A minibinder against a RusA-like resolvase

The starting design was a 64-residue minibinder with two helices, lying along a helix of its target, a RusA-like resolvase from Actinoplanes. All structures and outcomes described here were computed, not measured in an assay.

Target sequence: MTAATGTRTWVLRFPAPAEWLSANKRYKRRPDVAIRAWRQATALHARSAQLPRDLQQISVYATLHFTNDRRRDAHNYMAVVKCCVDGLVDYGLIPDDRREHLLWTAITEGDKVPAGPLKALGEIELRIVAEAS

Starting binder: GNNGGPLTQAELDEALSIVAIQVALQAQIDLRMPFRGKAKAKAEIKEFRRQFAEADKRYPAVTN

The predicted pose of the binder on its target:
Amino acid sequence: MTAATGTRTWVLRFPAPAEWLSANKRYKRRPDVAIRAWRQATALHARSAQLPRDLQQISVYATLHFTNDRRRDAHNYMAVVKCCVDGLVDYGLIPDDRREHLLWTAITEGDKVPAGPLKALGEIELRIVAEAS
Amino acid sequence: GNNGGPLTQAELDEALSIVAIQVALQAQIDLRMPFRGKAKAKAEIKEFRRQFAEADKRYPAVTN
């Protein structure tokens, strides 16, 4: 047992694979490719990090790291968190995202990160907390 | 695909590059859609959609 009884935590941090999905933006076309990209990237990073499978209950705390100082309300980006949770489900971390398996999701804005070739749009951090068995 | 086993960094990078290619191809389509009635723009959109389909077919492990 490497963690305290009752709580285990994992962290995924990776560059945004596509544009940030925002509730404030009206899309002329559905952003299907961006949705898929967020879902797929999360699943791939979960697999690379060798996250466990078949956990029964988790909470997910997302931190968004943008590349600029533009004023933002992090709550408007919950669609991104949903895509990431779908990716965790695809990976097999939890059976589905119903309330019996996904207890809580939260989103906040973190520090700005510099834009670069591999993170032109910023980064997301997903802190995944599993409750005691 | 190998859904259950660990990924090397090289395998992760390859899979993520396919995701990035699909995003880039859709961006090219989106940039040209307002002009789709012009023959050149229509031909470019058709070619980008063909490339999208090829990438998706070429690396099916990325889709699941």
């Amino acid at each position: 047992m490497t963690a305290a009884t009752g709580t285990r935590t994992w962290v995924l941090r990776f560059p945004a694979p596509a544009e940030w999905l925002s509730a404030n933006k009206r899309y002329k076309r559905r952003p299907d490719v961006a949705i898929r990209a967020w879902r797929q990237a999360t699943a791939l990073h979960a697999r690379s990090a060798q996250l466990p499978r078949d956990l029964q209950q988790i909470s997910v705390y997302a931190t968004l790291h943008f590349t600029n100082d533009r004023r933002r309300d992090a709550h408007n980006y919950m669609a991104v968190v949903k895509c990431c949770v779908d990716g965790l489900v695809d990976y097999g971390l939890i059976p589905d995202d119903r309330r019996e398996h996904l207890l809580w999701t939260a989103i906040t804005e973190g520090d700005k990160v510099p834009a670069g070739p591999l993170k032109a749009l910023g980064e997301i951090e997903l802190r995944i907390v599993a409750e005691a068995s | 695909g190998n859904n259950g086993g660990p990924l090397t960094q090289a395998e992760l990078d390859e899979a993520l590059s396919i995701v990035a290619i699909q995003v880039a191809l859709q961006a090219q389509i989106d940039l040209r859609m307002p002009f789709r009635g012009k023959a050149k723009a229509k031909a470019e959109i058709k070619e980008f959609r063909r490339q999208f389909a090829e990438a998706d077919k070429r690396y099916p492990a990325v889709t699941n």

On the binder's first helix, Leu12, Ala15, Leu16 and Val19 covered the target from Ala37 to Ser48, with the first three converging on target Leu44. Farther along, binder Val23 met target Ala18, Gln26 met target Val33, and Asp30 formed a salt bridge with target Arg29. From the second helix, Phe52 rested against target Val33 and Arg36, and Asp56 paired with that arginine. The binder's opening loop lay over target Arg47 and Gln50.

In the first round, the L16T+Q22D+F52E+T63Y variant was predicted to bind far less tightly than the starting design. It could not be placed reliably on the target. Shortening binder Leu16, which had covered target Ala41, Leu44 and His45, and replacing the Phe52 ring with a charge probably removed useful nonpolar surface.

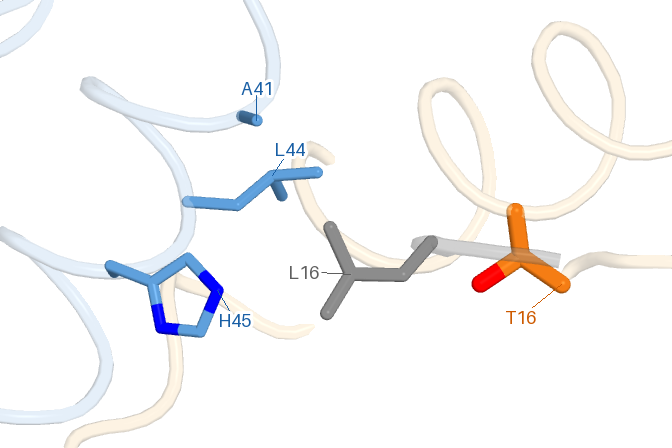
L16T laid onto the earlier pose, with the old side chain gray, the new one orange, and target Ala41, Leu44 and His45 blue. Only one of the repeated predictions is pictured each time, with dashes for its possible hydrogen bonds; some don't hold up in repeat predictions, and the text doesn't count them.

Introducing V23F+F52E into the starting design sharply lowered its predicted affinity and left its position uncertain. A ring may have been too bulky where Val23 met target Ala18, and glutamate may have suited target Val33 poorly, but the two effects could not be separated.

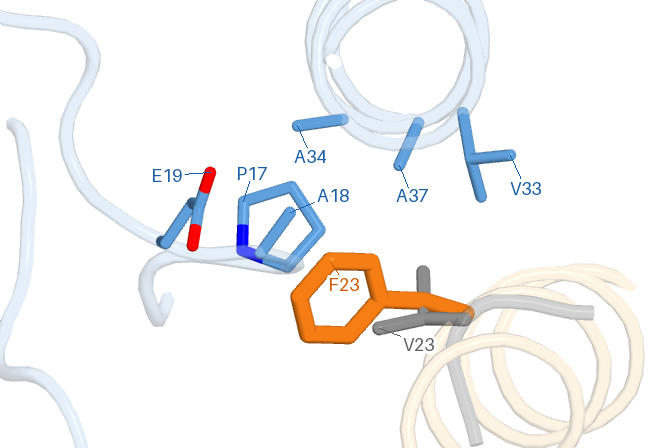
V23F near target Pro17, Ala18, Val33 and Ala37.

Following N3W+P6Q+Q26Y+M33E, the target was expected to be bound far worse than by the starting design. Binder Pro6 had leaned on target Gln50, and Gln26 on target Val33, while the other two positions only grazed the surface. No dependable complex emerged to show which change mattered.

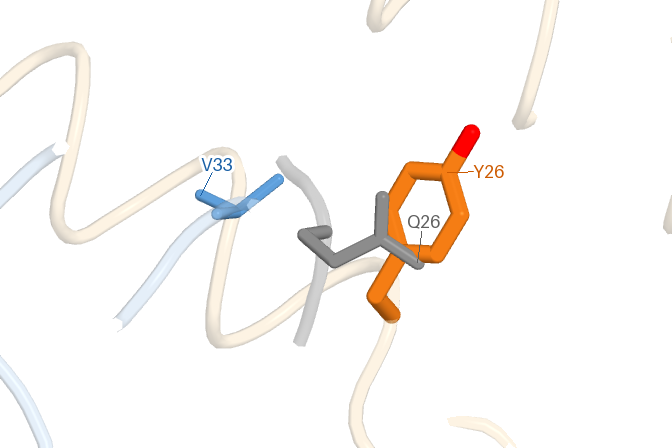
Q26Y laid onto the earlier pose, beside target Val33.

The next round evaluated E11Q+K38S, and the result was a far tighter predicted binder than the starting design. Neither position held a steady target contact before or after. Elsewhere, binder Tyr59 settled against target Gln40 and Leu44, and Thr63 gained a backbone hydrogen bond with target Arg47, suggesting an indirect effect on how the second helix sat. Both changes were carried forward.

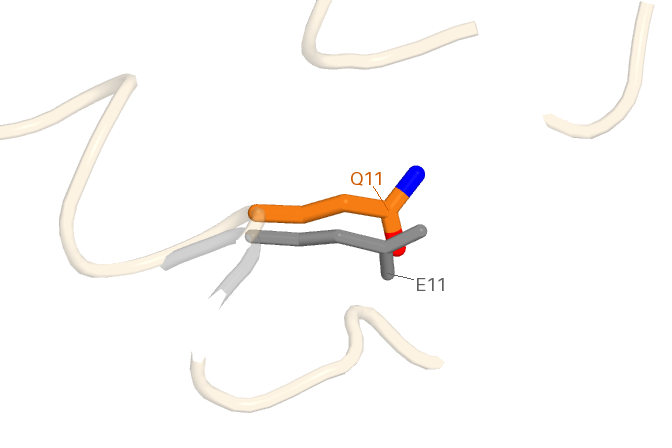
E11Q, with no target residue near enough to be drawn.

The V19I+Q28E+A61R+T63I variant was modelled as binding more tightly than the best design so far. Binder Ile19 kept valine's contacts with target Ala37 and Gln40 and also reached Ala41, plausibly filling space above the small alanines. Binder positions 28 and 61 made no steady contact, Ile63 retained the backbone bond, and Tyr59 left target Gln40. No single change could be credited, and all four were kept.

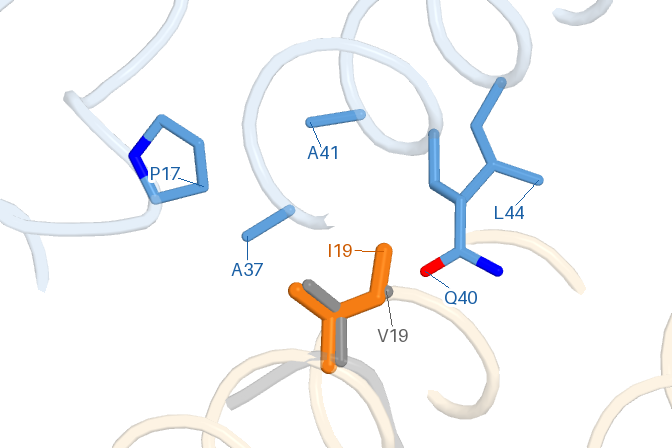
V19I among target Ala37, Gln40, Ala41 and Leu44.

Introducing N3D+A15Y+I19M+M33I greatly lowered computed affinity relative to this new best design. Binder Tyr15 and Met19 touched the same residues as their predecessors, but Ile33 lost methionine's contact with target Arg29. Two loop hydrogen bonds, to target Arg47 and Arg53, also disappeared, and binder Leu12 left target Ser48. Added bulk may have shifted the binder.

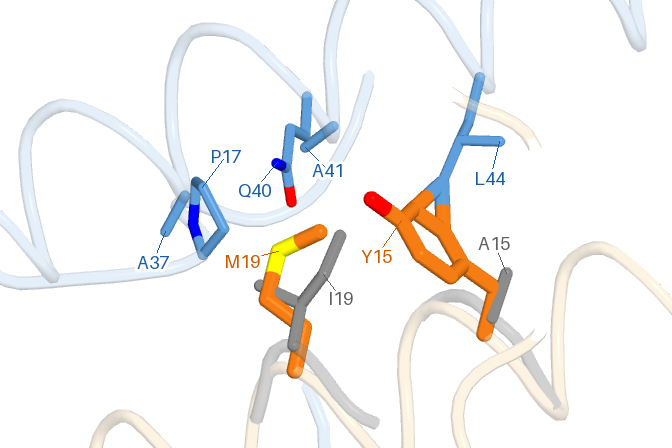
I19M and A15Y facing target Ala37, Gln40, Ala41 and Leu44.

After P6N+L7Q+L12I+V23E, predicted binding was far worse than for the best design so far, with no settled arrangement. Binder Leu7 had lain against target Leu44 and Arg47, and Val23 against target Ala18. Polar replacements are costly to bury, which may explain part of the loss.

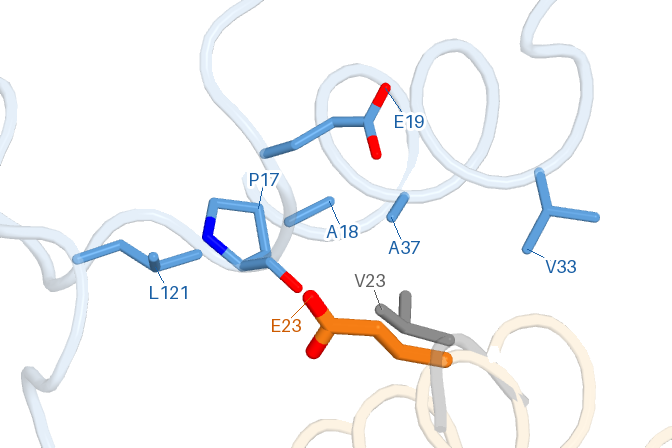
V23E laid onto the earlier pose, near target Pro17, Ala18 and Glu19.

Next came F52A+I63M, which gave a looser predicted binder than the best design so far. Binder Ala52 no longer reached target Val33 or Arg36, and Gln22 lost its hydrogen bond to that arginine. Binder Met63 exchanged a backbone bond with target Arg47 for packing against Leu44 and Arg47, apparently too little compensation.

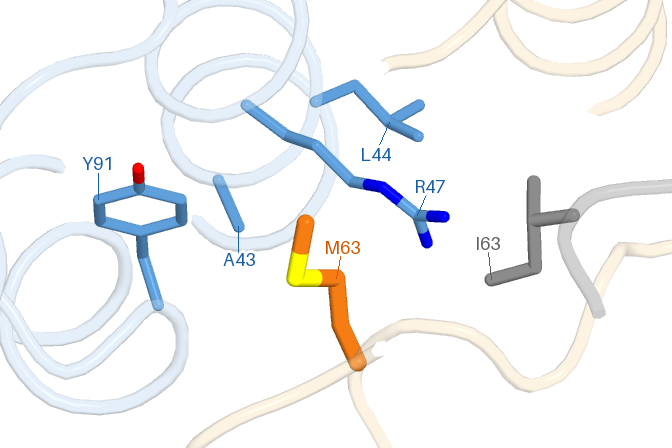
I63M near target Leu44 and Arg47, with the old binder laid onto the new pose.

The L16S+F52T variant was predicted to bind far less tightly than the best design so far and had no reliable placement. Small hydroxyl-bearing side chains replaced two large nonpolar ones, probably uncovering the patches around target Leu44 and Val33 together.

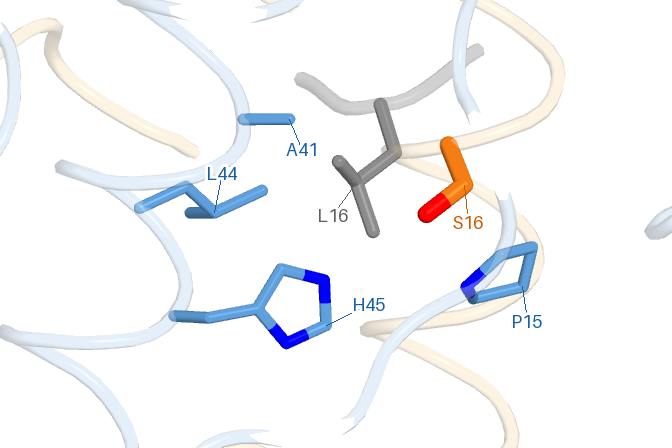
L16S opposite target Ala41, Leu44 and His45.

Introducing I19M+F52Y into the best design so far lowered its modelled affinity. Binder Met19 retained isoleucine's partners, although a more flexible chain may cost more to hold still. Binder Tyr52 stayed on target Val33 but lost Arg36, so keeping a ring did not preserve all of phenylalanine's packing.

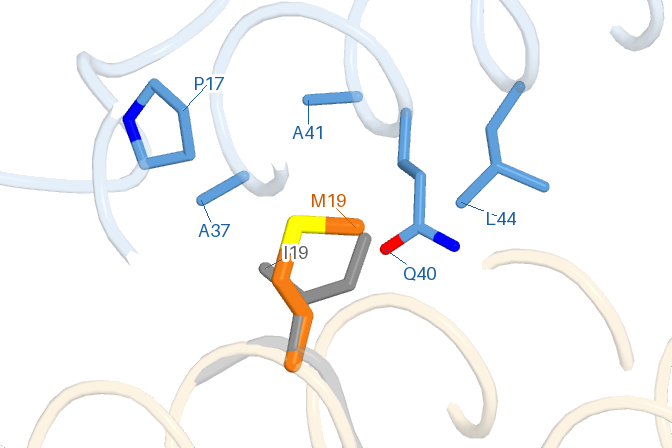
I19M beside target Ala37, Gln40 and Ala41.

Following L12P+Q22V+F52R+Y59D, the target was expected to be bound far worse than by the best design so far. The complex was too uncertain to interpret. Proline may have distorted the first helix, valine could not repeat the hydrogen bond from Gln22 to target Arg36, and charges replaced the rings that had covered target Val33 and Leu44.

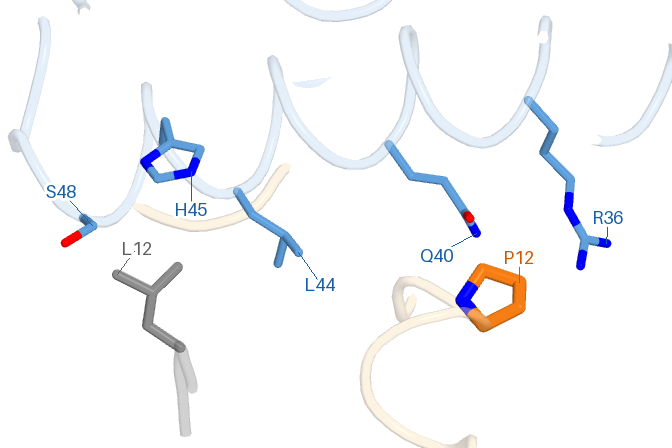
L12P laid onto the earlier pose, near target Leu44, His45 and Ser48.

The round with L7Q+V23A+D30N+M33H produced a far looser computed binder than the best design so far, without a clear position on the target. Neutralizing binder Asp30 removed the charge that had paired with target Arg29, while Gln7 and Ala23 offered less nonpolar surface to target Leu44 and Ala18. Any of these could have contributed.

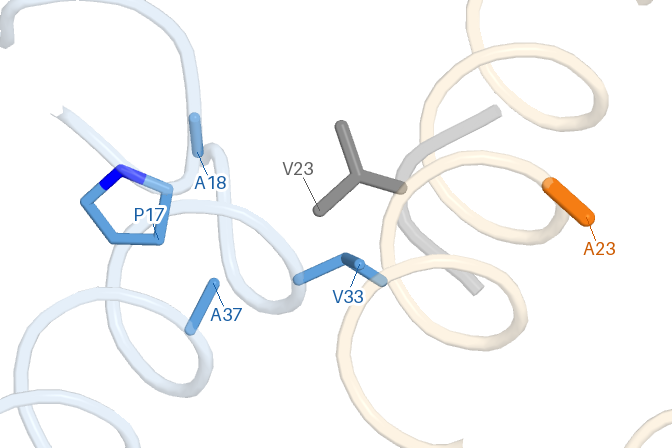
V23A laid onto the earlier pose, near target Pro17, Ala18, Val33 and Ala37.

The N2D+P6Y+L16F+I19V variant was predicted to bind much less tightly than the best design so far, and its placement was unresolved. Valine had served at binder position 19 before, so crowding by Phe16 near target Ala41 and Leu44, or disturbance of the opening loop, seemed likelier to explain so large a loss.

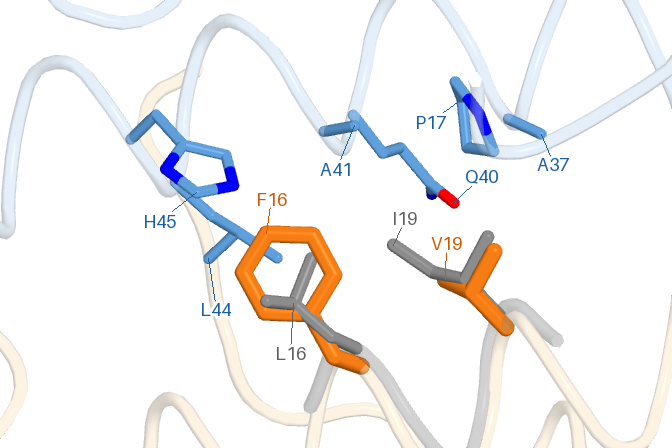
L16F and I19V along target Ala37, Ala41, Leu44 and His45.

Introducing L7A+A15V+D56L+I63L into the best design so far steeply lowered its expected affinity, leaving no trustworthy pose. Binder Leu56 could not replace aspartate's salt bridge with target Arg36. Around target Leu44, binder Ala7 may have been too short and Val15 too bulky.

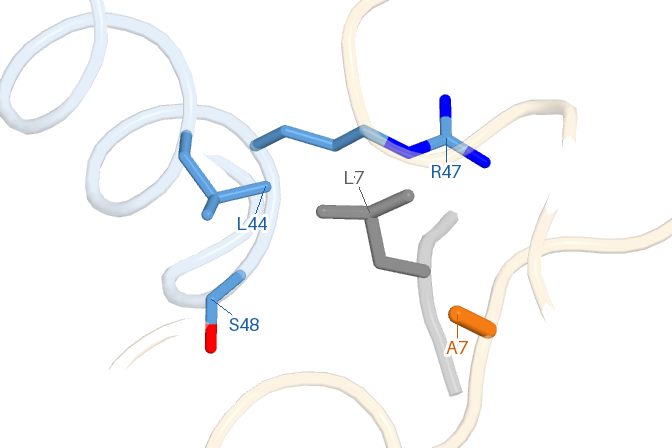
L7A beside target Leu44, Arg47 and Ser48.

After G4S+L12Y, modelled binding was worse than for the best design so far. Binder Tyr12 kept leucine's partners and added a hydrogen bond to target His45, but Ser4 lost glycine's backbone bond to target Arg53. Binder Asn2, Leu7 and Leu16 also lost contact with target Arg47, Leu44 and Ala41, respectively. These losses apparently outweighed the new bond.

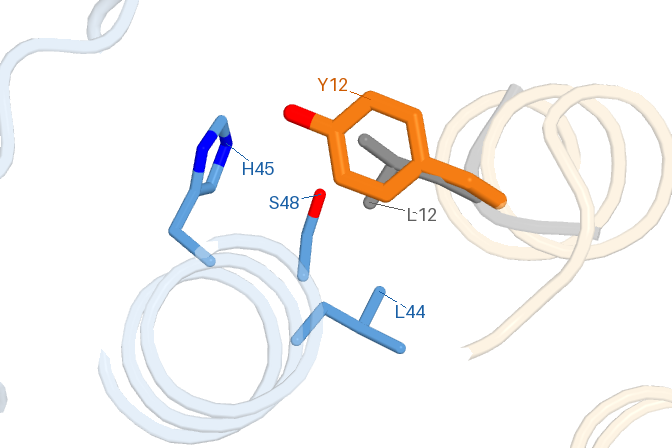
L12Y facing target Leu44, His45 and Ser48.

When G4E+L16I+M33W+F52Q was evaluated, the binder was predicted to be about as tight as the best design so far, which stayed in place. Binder Glu4 kept the backbone bond to target Arg53 and added a salt bridge, and Trp33 remained against target Arg29. However, binder Ile16 lost target His45, Gln52 only brushed target Val33, and Gln22 lost its bond to target Arg36. Gains and losses may have cancelled.

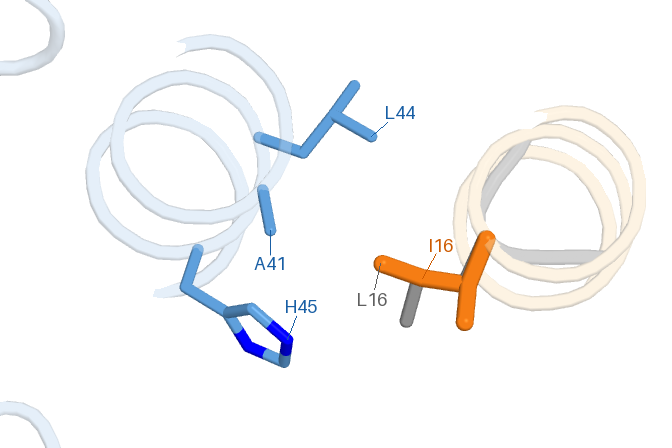
L16I opposite target Ala41, Leu44 and His45.

The G4S+G5P+L7M+I63V variant was computed to bind less tightly than the best design so far. Backbone hydrogen bonds disappeared between binder positions 2, 5 and 63 and target Arg47, and between position 4 and target Arg53. Binder Met7 and Val63 both touched target Leu44, but the loop may have needed glycine's flexibility to reach the arginines.

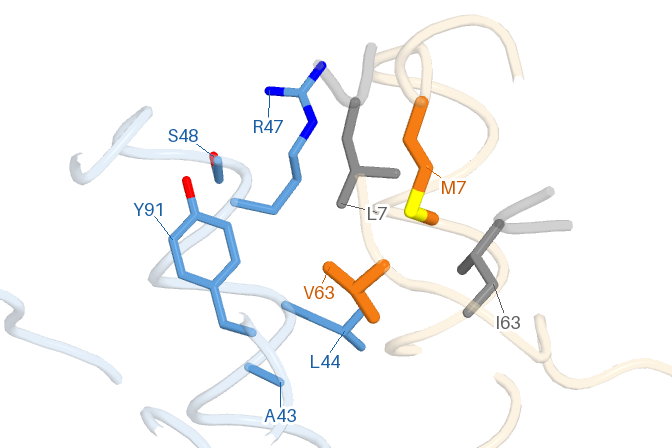
L7M and I63V around target Ala43, Leu44 and Arg47.

The best design overall came from the fifth round and carried E11Q+V19I+Q28E+K38S+A61R+T63I. It had a confidently modelled interface and was predicted to bind far more tightly than the starting design.

Final binder: GNNGGPLTQAQLDEALSIIAIQVALQAEIDLRMPFRGSAKAKAEIKEFRRQFAEADKRYPRVIN

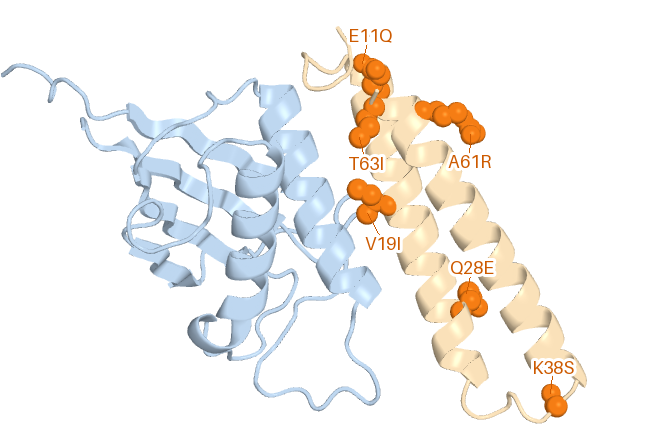
The final complex, with the target pale blue, the binder pale orange, and side chains that differ from the start as orange spheres.

Against this target, the predictions favored a closely fitted aliphatic face: binder Leu7, Leu12, Ala15 and Leu16 around target Leu44, Ile19 over target Ala37 and Ala41, and Val23 at target Ala18. Binder Tyr59 and Phe52 added aromatic cover, although glutamine at 52 and isoleucine at 16 were tolerated in one combination. Away from the interface, the binder pair Gln11 and Ser38 was strongly favored.

Around that core, the predictions favored partners for the target's arginines: binder Asp30 for Arg29, binder Gln22 and Asp56 for Arg36, and backbone bonds from the glycine-rich loop for Arg47 and Arg53, with binder position 63 also holding Arg47. Because changes always came in groups, each single-position preference remained an inference. Taken together, the predictions argued against polar or much larger side chains in the aliphatic face, loss of the acidic partners, and loop changes that gave up backbone bonds to the arginines.